# Nanobody substitutions against a Bacteroidota TonB C-terminal domain-containing protein

Target sequence: MKNITKTILMSLILFLSISANAQKTPYYNTQEQAIEAAYIAFDNEMNSGELKEWATSKGIKGSYTFDITIGGKKGEVYTVSTIERSEDGEIGHQNSLKNYVKLMRMPFKLPKDRSYKFRYEFKF

Starting nanobody, numbered sequentially along the chain: QVQLQESGGGLVQAGDSLRLSCTTSGSLSSFKDLGWFRQAPGEEREFGASIYRDGYTIYADSVKGRFTISRDNAKNTVYLQMNSLKAEDTAVYYCAAKGEIRGLGADSFDYWGQGTQVTVSS

A model of the two together, with the target as the first chain:
């Protein structure tokens, strides 16, 4: 049997691209874009991020709904306002969570001259 | 069983206004978010607008300034007022609802109406 394709196959194997995610920090400047990106960021934190680890270490229980305002080129959280707490939630946990969220930064850039509000429910 | 039913679609000319209604079988207050999506032929459903239980609204960039979502809890009805209609607004419009606040994509909504056709002729 002839090995005519051996060189081609070896060349194809050598072209295994490991895409380095050397990506620029995204910039969003509309309400829809900013809010959609914010939901993704918070879902990631709740599923496997530092927020989930912190909340577990504090034994946080219940659910907490906040209005969150974001903006700025560093993705700052400007305000966090309480909308609702579940019956099995605790005021101390609510206050700790608000402070945590207030210090978070979004993994994307936003305009300095406006802010975007969205509502998020944290369920523990 | 939750049921959502849209009405108010039809054929209109560019520049016209149209108001869609969505009536629910239960109290609107049982949903944390209600919204309108639309689907043009050959395309996926796209977000149009949503309204939280307390009245806060979010709009897709393509409709912001022209469309207004509102709700009437006493009538268990959510509305979409569509002004300055364009040919590209031609689509089937769907009412949707969810019991949890999540993202804006169609995957985030649990309950759907059957849709109402809006056709905008130029």
């Amino acid at each position: 049997m002839k090995n005519i394709t051996k060189t081609i196959l070896m060349s194809l194997i050598l072209f295994l691209s490991i895409s380095a995610n050397a990506q620029k920090t995204p910039y969003y400047n509309t309400q829809e874009q900013a809010i959609e990106a914010a939901y993704i960021a918070f879902d990631n934190e709740m599923n496997s991020g530092e927020l989930k680890e912190w909340a577990t270490s504090k034994g946080i229980k219940g659910s907490y709904t906040f209005d969150i305002t974001i903006g700025g080129k560093k993705g700052e959280v400007y305000t966090v306002s309480t909308i609702e707490r579940s019956e099995d939630g605790e005021i101390g946990h609510q206050n700790s969570l608000k402070n945590y969220v207030k210090l978070m930064r979004m993994p994307f850039k936003l305009p300095k001259d406006r802010s975007y509000k969205f509502r998020y429910e944290f369920k523990f | 069983q939750v049921q959502l039913q849209e009405s108010g679609g039809g054929l209109v000319q560019a520049g016209d206004s149209l108001r869609l209604s969505c009536t629910t079988s239960g109290s609107l207050s049982s949903f944390k978010d209600l919204g309108w999506f639309r689907q043009a032929p050959g395309e996926e459903r796209e977000f149009g607008a949503s309204i939280y239980r307390d009245g806060y609204t979010i709009y897709a960039d393509s409709v912001k300034g022209r469309f207004t979502i509102s709700r009437d809890n006493a009538k268990n009805t959510v509305y979409l007022q569509m002004n300055s209609l364009k040919a590209e607004d031609t689509a089937v419009y769907y009412c949707a609802a969810k019991g949890e606040i999540r993202g804006l994509g169609a995957d985030s909504f649990d309950y759907w109406g059957q849709g109402t056709q809006v056709t905008v002729s130029s």

All structures and binding outcomes here are computed predictions, not measurements.

## E to D at position 100, L to T at position 104

In the binder's CDR3, E100 forms a salt bridge with target K123, while L104 packs against target I35 and E36. What do smaller side chains do?

Result: Predicted affinity falls sharply, and no reliable pose emerges. Aspartate may not reach K123, and threonine offers less hydrophobic surface.

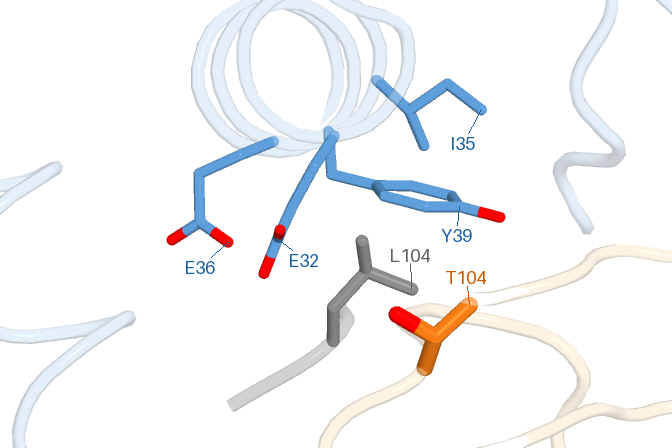
L to T at position 104 near target I35 and E36, with old side chains gray, new ones orange and target residues blue. The close-ups each come from a single predicted structure, whose polar contacts are dashed; only those that persist from model to model count as bonds in the text.

## R to N at position 53, Y to D at position 56

In CDR2, binder R53 grazes target E84, and binder Y56 lies against target K117, hydrogen bonding to its backbone. How does the pair fare?

Result: Predicted binding is reduced, and the binder's placement is uncertain. Losing the ring against K117 is a plausible cause.

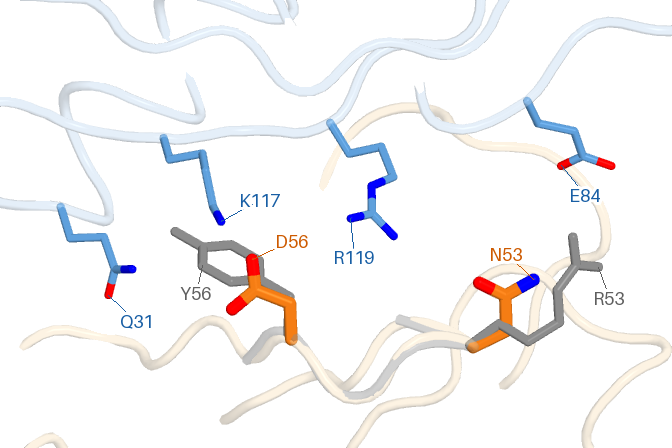
Substitutions at 53 and 56, overlaid on the parent pose near target E84 and K117.

## K to R at position 32, E to L at 100, I to L at 101, R to K at 102

Binder K32 (CDR1) and E100 pair with target E121 and K123, respectively. Binder I101 packs on target Y39 and R119, and binder R102's backbone hydrogen bonds to Y39. What follows from replacing them together?

Result: The design is computed to be strongly unfavorable, with no dependable pose. Leucine cannot form the K123 salt bridge, though the subtler substitutions may also contribute.

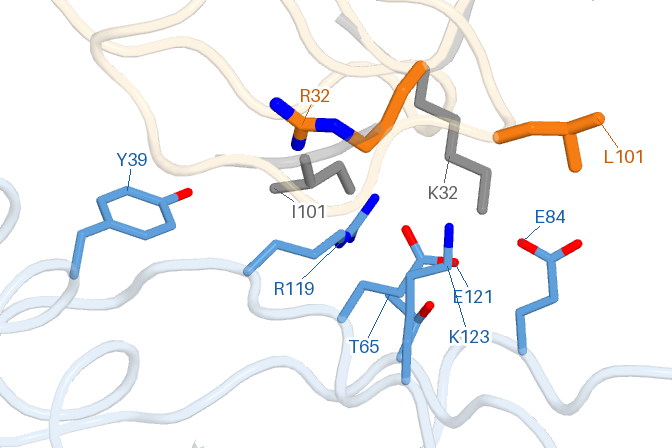
Substitutions at 32 and 101, overlaid on the parent pose near target Y39, R119 and E121.

## Y to F at position 56, G to S at 105, S to A at 108

Binder Y56 contacts target K117, while in CDR3, G105 brushes target E36 and S108 has no steady partner. How does binding respond?

Result: Predicted binding is greatly improved, and this becomes the parent sequence. Binder F56 gives up the hydrogen bond but packs across target K117, F118 and R119, and binder S105's backbone hydrogen bonds to target E36. Binder D61, in the framework, gains a salt bridge with target R114. Dropping the hydroxyl may let the ring settle along the strand, but no substitution is tested alone.

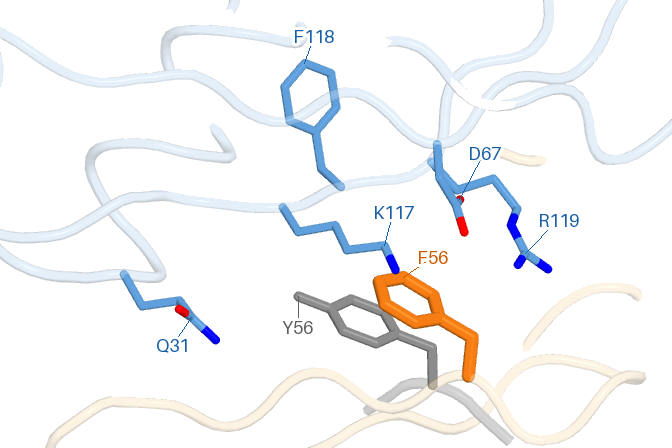
Y to F at position 56 beside target K117, F118 and R119.

## D to G at position 54, Y to D at 59, S to T at 105

In CDR2, binder D54 forms a salt bridge with target R119. The backbones of binder Y59 and S105 hydrogen bond to target Q31 and E36, respectively. What happens here?

Result: Predicted affinity drops steeply, leaving no trustworthy pose. Removing R119's acidic partner is one likely cost.

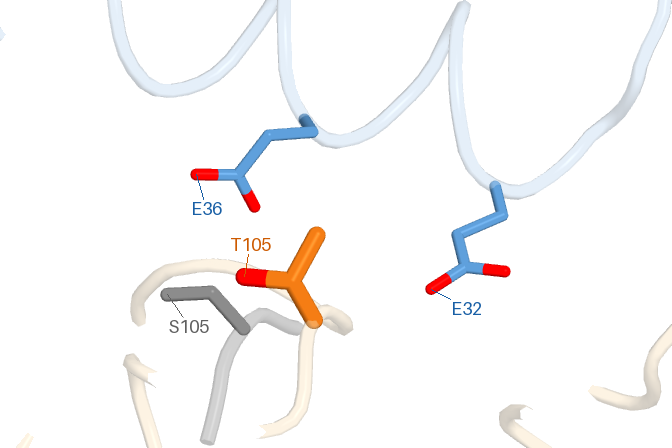
S to T at position 105 near target E32 and E36.

## G to T at position 99, F to Y at position 109

Neither of these binder CDR3 residues steadily touches the target. Does changing them matter?

Result: Predicted affinity rises, and both substitutions enter the parent sequence. Neither new residue makes steady contact, while binder K32 loses its salt bridge and binder Y52 its hydrogen bond to target Y39. The contacts do not explain the gain.

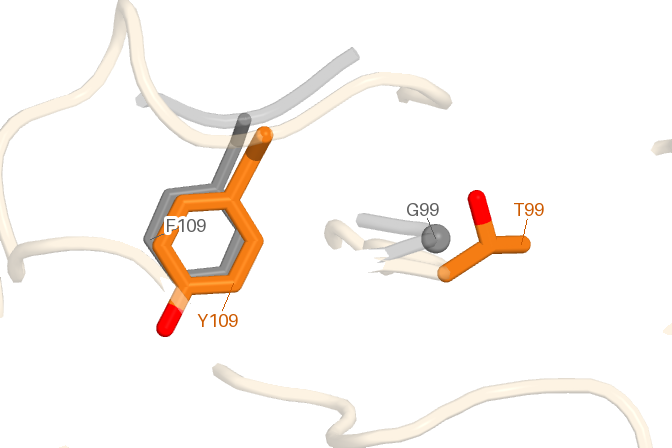
Substitutions at 99 and 109, with no target residue close enough to draw.

## D to E at position 54, R to M at 102, G to W at 103

Binder D54 pairs with target R119. Binder R102's backbone bonds to target Y39, and binder G103 skims target E36 and Y39. What do a longer acid and a bulkier loop do?

Result: Predicted binding is much reduced, and no pose is convincing. Tryptophan may crowd the target helix, or glutamate may misplace the charge.

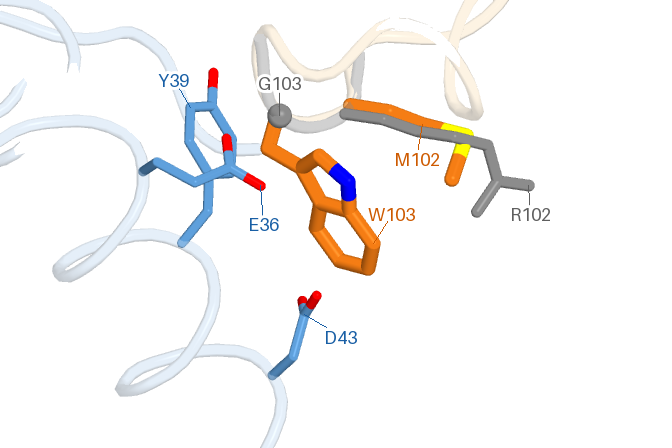
Substitutions at 102 and 103, overlaid on the parent pose near target E36 and Y39.

## Y to F at position 52, D to S at 54, G to S at 103, L to I at 104

Binder Y52 and D54 engage target R119 from CDR2. Binder G103 lightly meets the target helix, where binder L104 packs on I35. How do these modest substitutions fare?

Result: They are computed to be highly unfavorable, with placement unresolved. Serine lacks the charge that suits R119, and isoleucine's branching may fit the helix poorly.

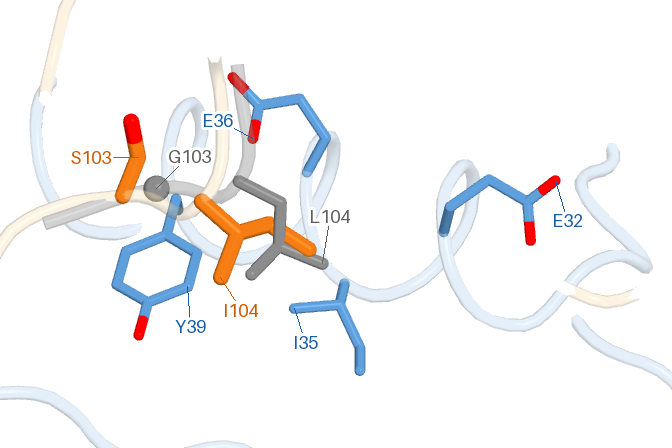
Substitutions at 103 and 104, overlaid on the parent pose near target I35, E36 and Y39.

## I to N at position 58, G to N at 103, L to D at 104

Binder I58 (CDR2) and L104 both pack on target I35, with binder G103 at the interface's edge. What is the effect of polar replacements?

Result: Predicted affinity falls a long way, without a reliable pose. I35 probably needs hydrophobic cover, and aspartate may be repelled by target E32 and E36.

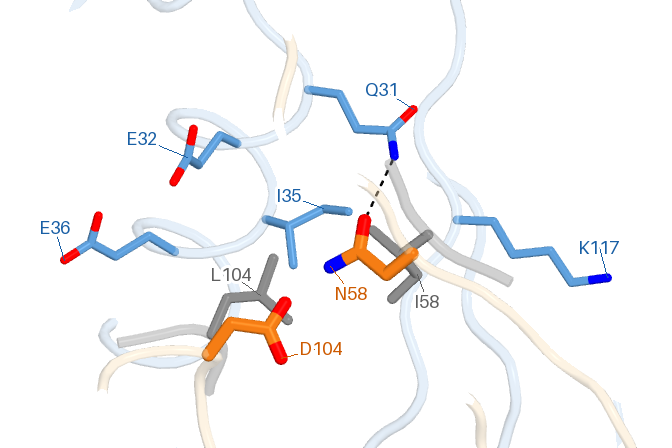
Substitutions at 58 and 104 near target E32, I35 and E36.

## D to V at position 33, L to M at 34, K to Q at 98, A to V at 106

These binder residues, in CDR1 and CDR3, all lack steady target contacts. How does the design compare?

Result: Predicted binding is improved, giving a new parent sequence. The new residues make no steady contacts either, but binder K32 regains target E121, binder I58 packs on target Q31, and binder I101 shifts back toward target Y39. Binder R102 loses its backbone hydrogen bond. The loops may be subtly repositioned.

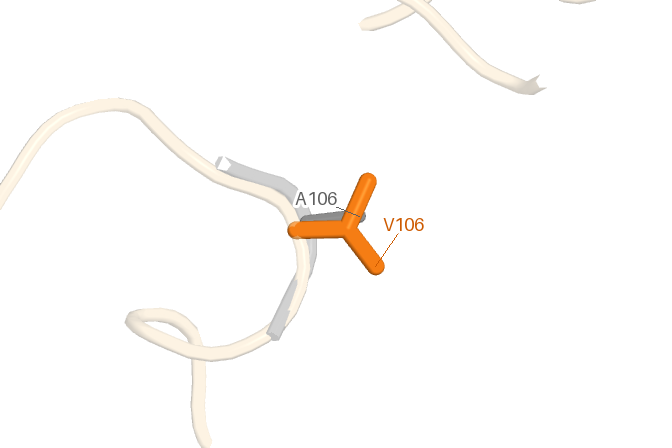
A to V at position 106, with the old binder overlaid on the new pose and no target residue close enough to draw.

## G to T at position 103, D to N at 107, Y to V at 109

Of these binder CDR3 residues, only G103 meets the target, faintly, at E36 and Y39. What changes?

Result: Predicted binding is sharply reduced. Binder T103 hydrogen bonds to target E36 and packs on E36 and Y39, but binder I58 and D61 lose their packing around target T30 and Q31. The added side chain may tilt the binder.

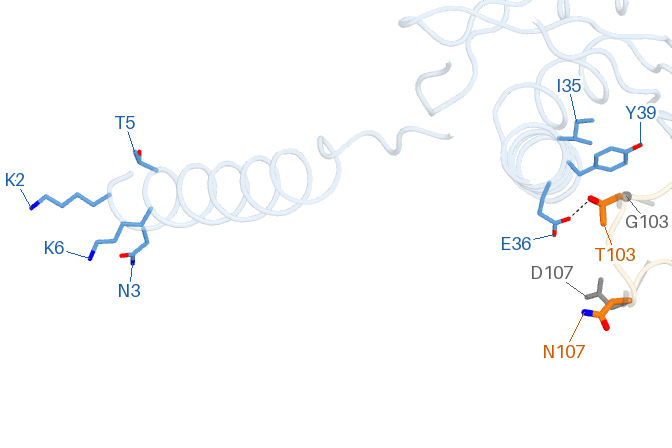
Substitutions at 103 and 107 near target K6, E36 and Y39.

## D to T at position 107, D to W at position 110

Neither of these acids in the binder's CDR3 has a steady target partner. What does replacing them do?

Result: Predicted affinity falls. The replacements make no steady contacts, binder F56 loses target F118, and binder R102 comes near the like-charged target K123. The acids may help hold the loop's shape.

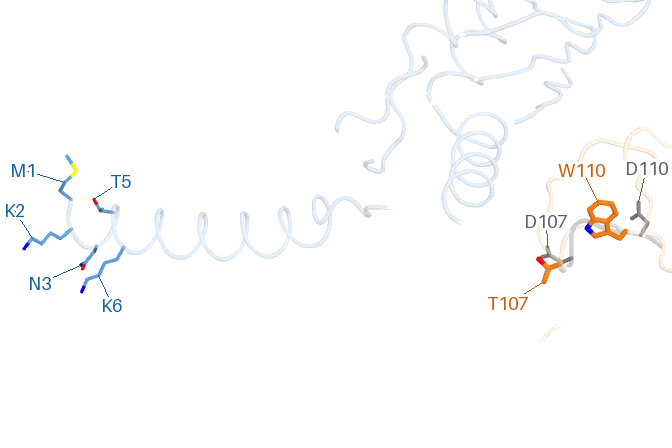
Substitutions at 107 and 110 near target K2, T5 and K6.

## Y to T at position 52, R to S at 102, G to S at 103

Binder Y52 packs on target R119, while binder R102 and G103 only graze the helix around target Y39. How do small hydroxyl side chains compare?

Result: The design is computed to be very unfavorable, despite new hydrogen bonds from binder T52, S102 and S103 to target R119, Y39 and E36, respectively. These may not compensate for losing the ring on R119 and binder I101's packing on Y39.

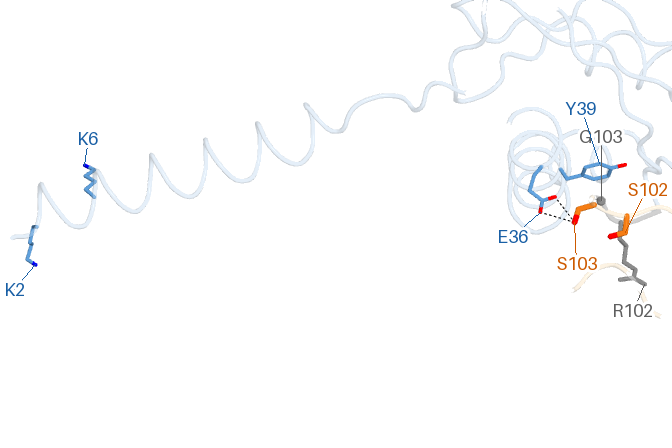
Substitutions at 102 and 103 near target E36 and Y39.

## G to M at position 103, D to M at position 107

Binder G103 skims target E36 and Y39, and binder D107 has no steady contact. What do flexible hydrophobic side chains bring?

Result: Predicted affinity drops markedly. Binder M103 packs on target E36, Y39 and I40, yet binder I58 and D61 again lose packing around target T30 and Q31. Glycine may let the loop seat properly, though it is never replaced alone.

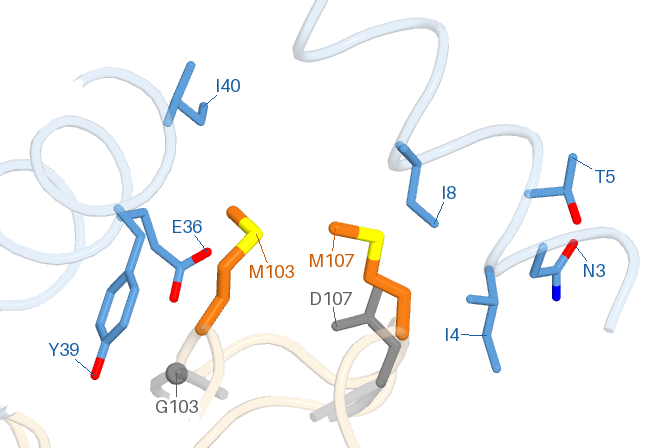
Substitutions at 103 and 107 near target E36, Y39 and I40.

## D to S at position 54, F to T at position 56

Binder D54 pairs with target R119, and binder F56 covers target K117 through R119. What happens with smaller, neutral residues?

Result: Predicted binding is greatly reduced, and the pose changes. Binder S54 now hydrogen bonds to target E36, and binder T56 packs on target I40. The acid and ring probably anchor CDR2 to the strand together.

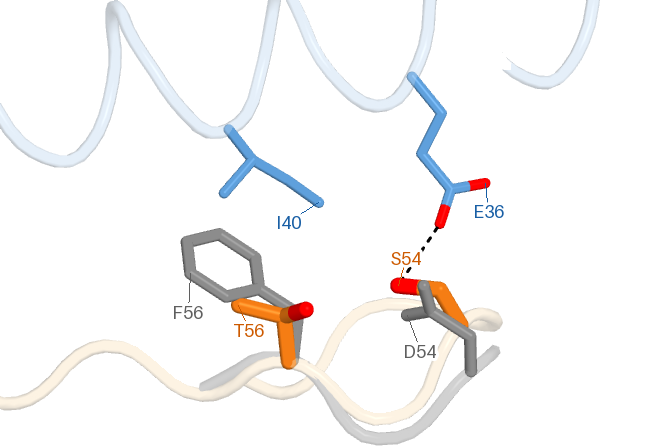
Substitutions at 54 and 56 near target E36 and I40, with the old binder overlaid on the new pose.

## What does this target want from a binder?

The best design carries V33, M34, F56, Q98, T99, S105, V106, A108 and Y109. Its modelled interface is confident, and its predicted binding is greatly improved over the start.

Final sequence: QVQLQESGGGLVQAGDSLRLSCTTSGSLSSFKVMGWFRQAPGEEREFGASIYRDGFTIYADSVKGRFTISRDNAKNTVYLQMNSLKAEDTAVYYCAAQTEIRGLSVDAYDYWGQGTQVTVSS

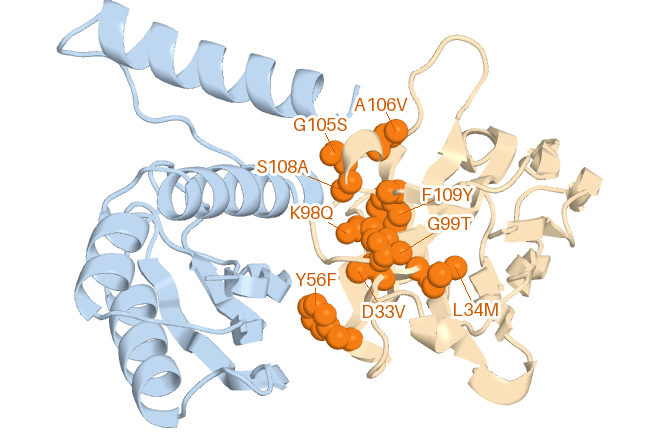
The final complex, with the target pale blue, the binder pale orange and substituted side chains as orange spheres.

Substitutions always come in groups, so preferences at single positions are inferences. Along the target's K117 to K123 strand, the predictions favor aromatic rings at binder 52 and 56, aspartate at 54 for R119, and K32 and E100 opposite target E121 and K123.

On the target helix, they favor hydrophobic binder residues: I58 and L104 against I35, and I101 against Y39. Framework D61 adds contacts with target T30, Q31 and R114.

The predictions disfavor removing the CDR2 rings or the acid at 54, making 58 or 104 polar, and replacing binder G103, even when that adds contacts. Residues outside the interface are worth varying, although both designs that replace binder D107 alongside G103, and the one that replaces it alongside D110, have lower predicted affinity.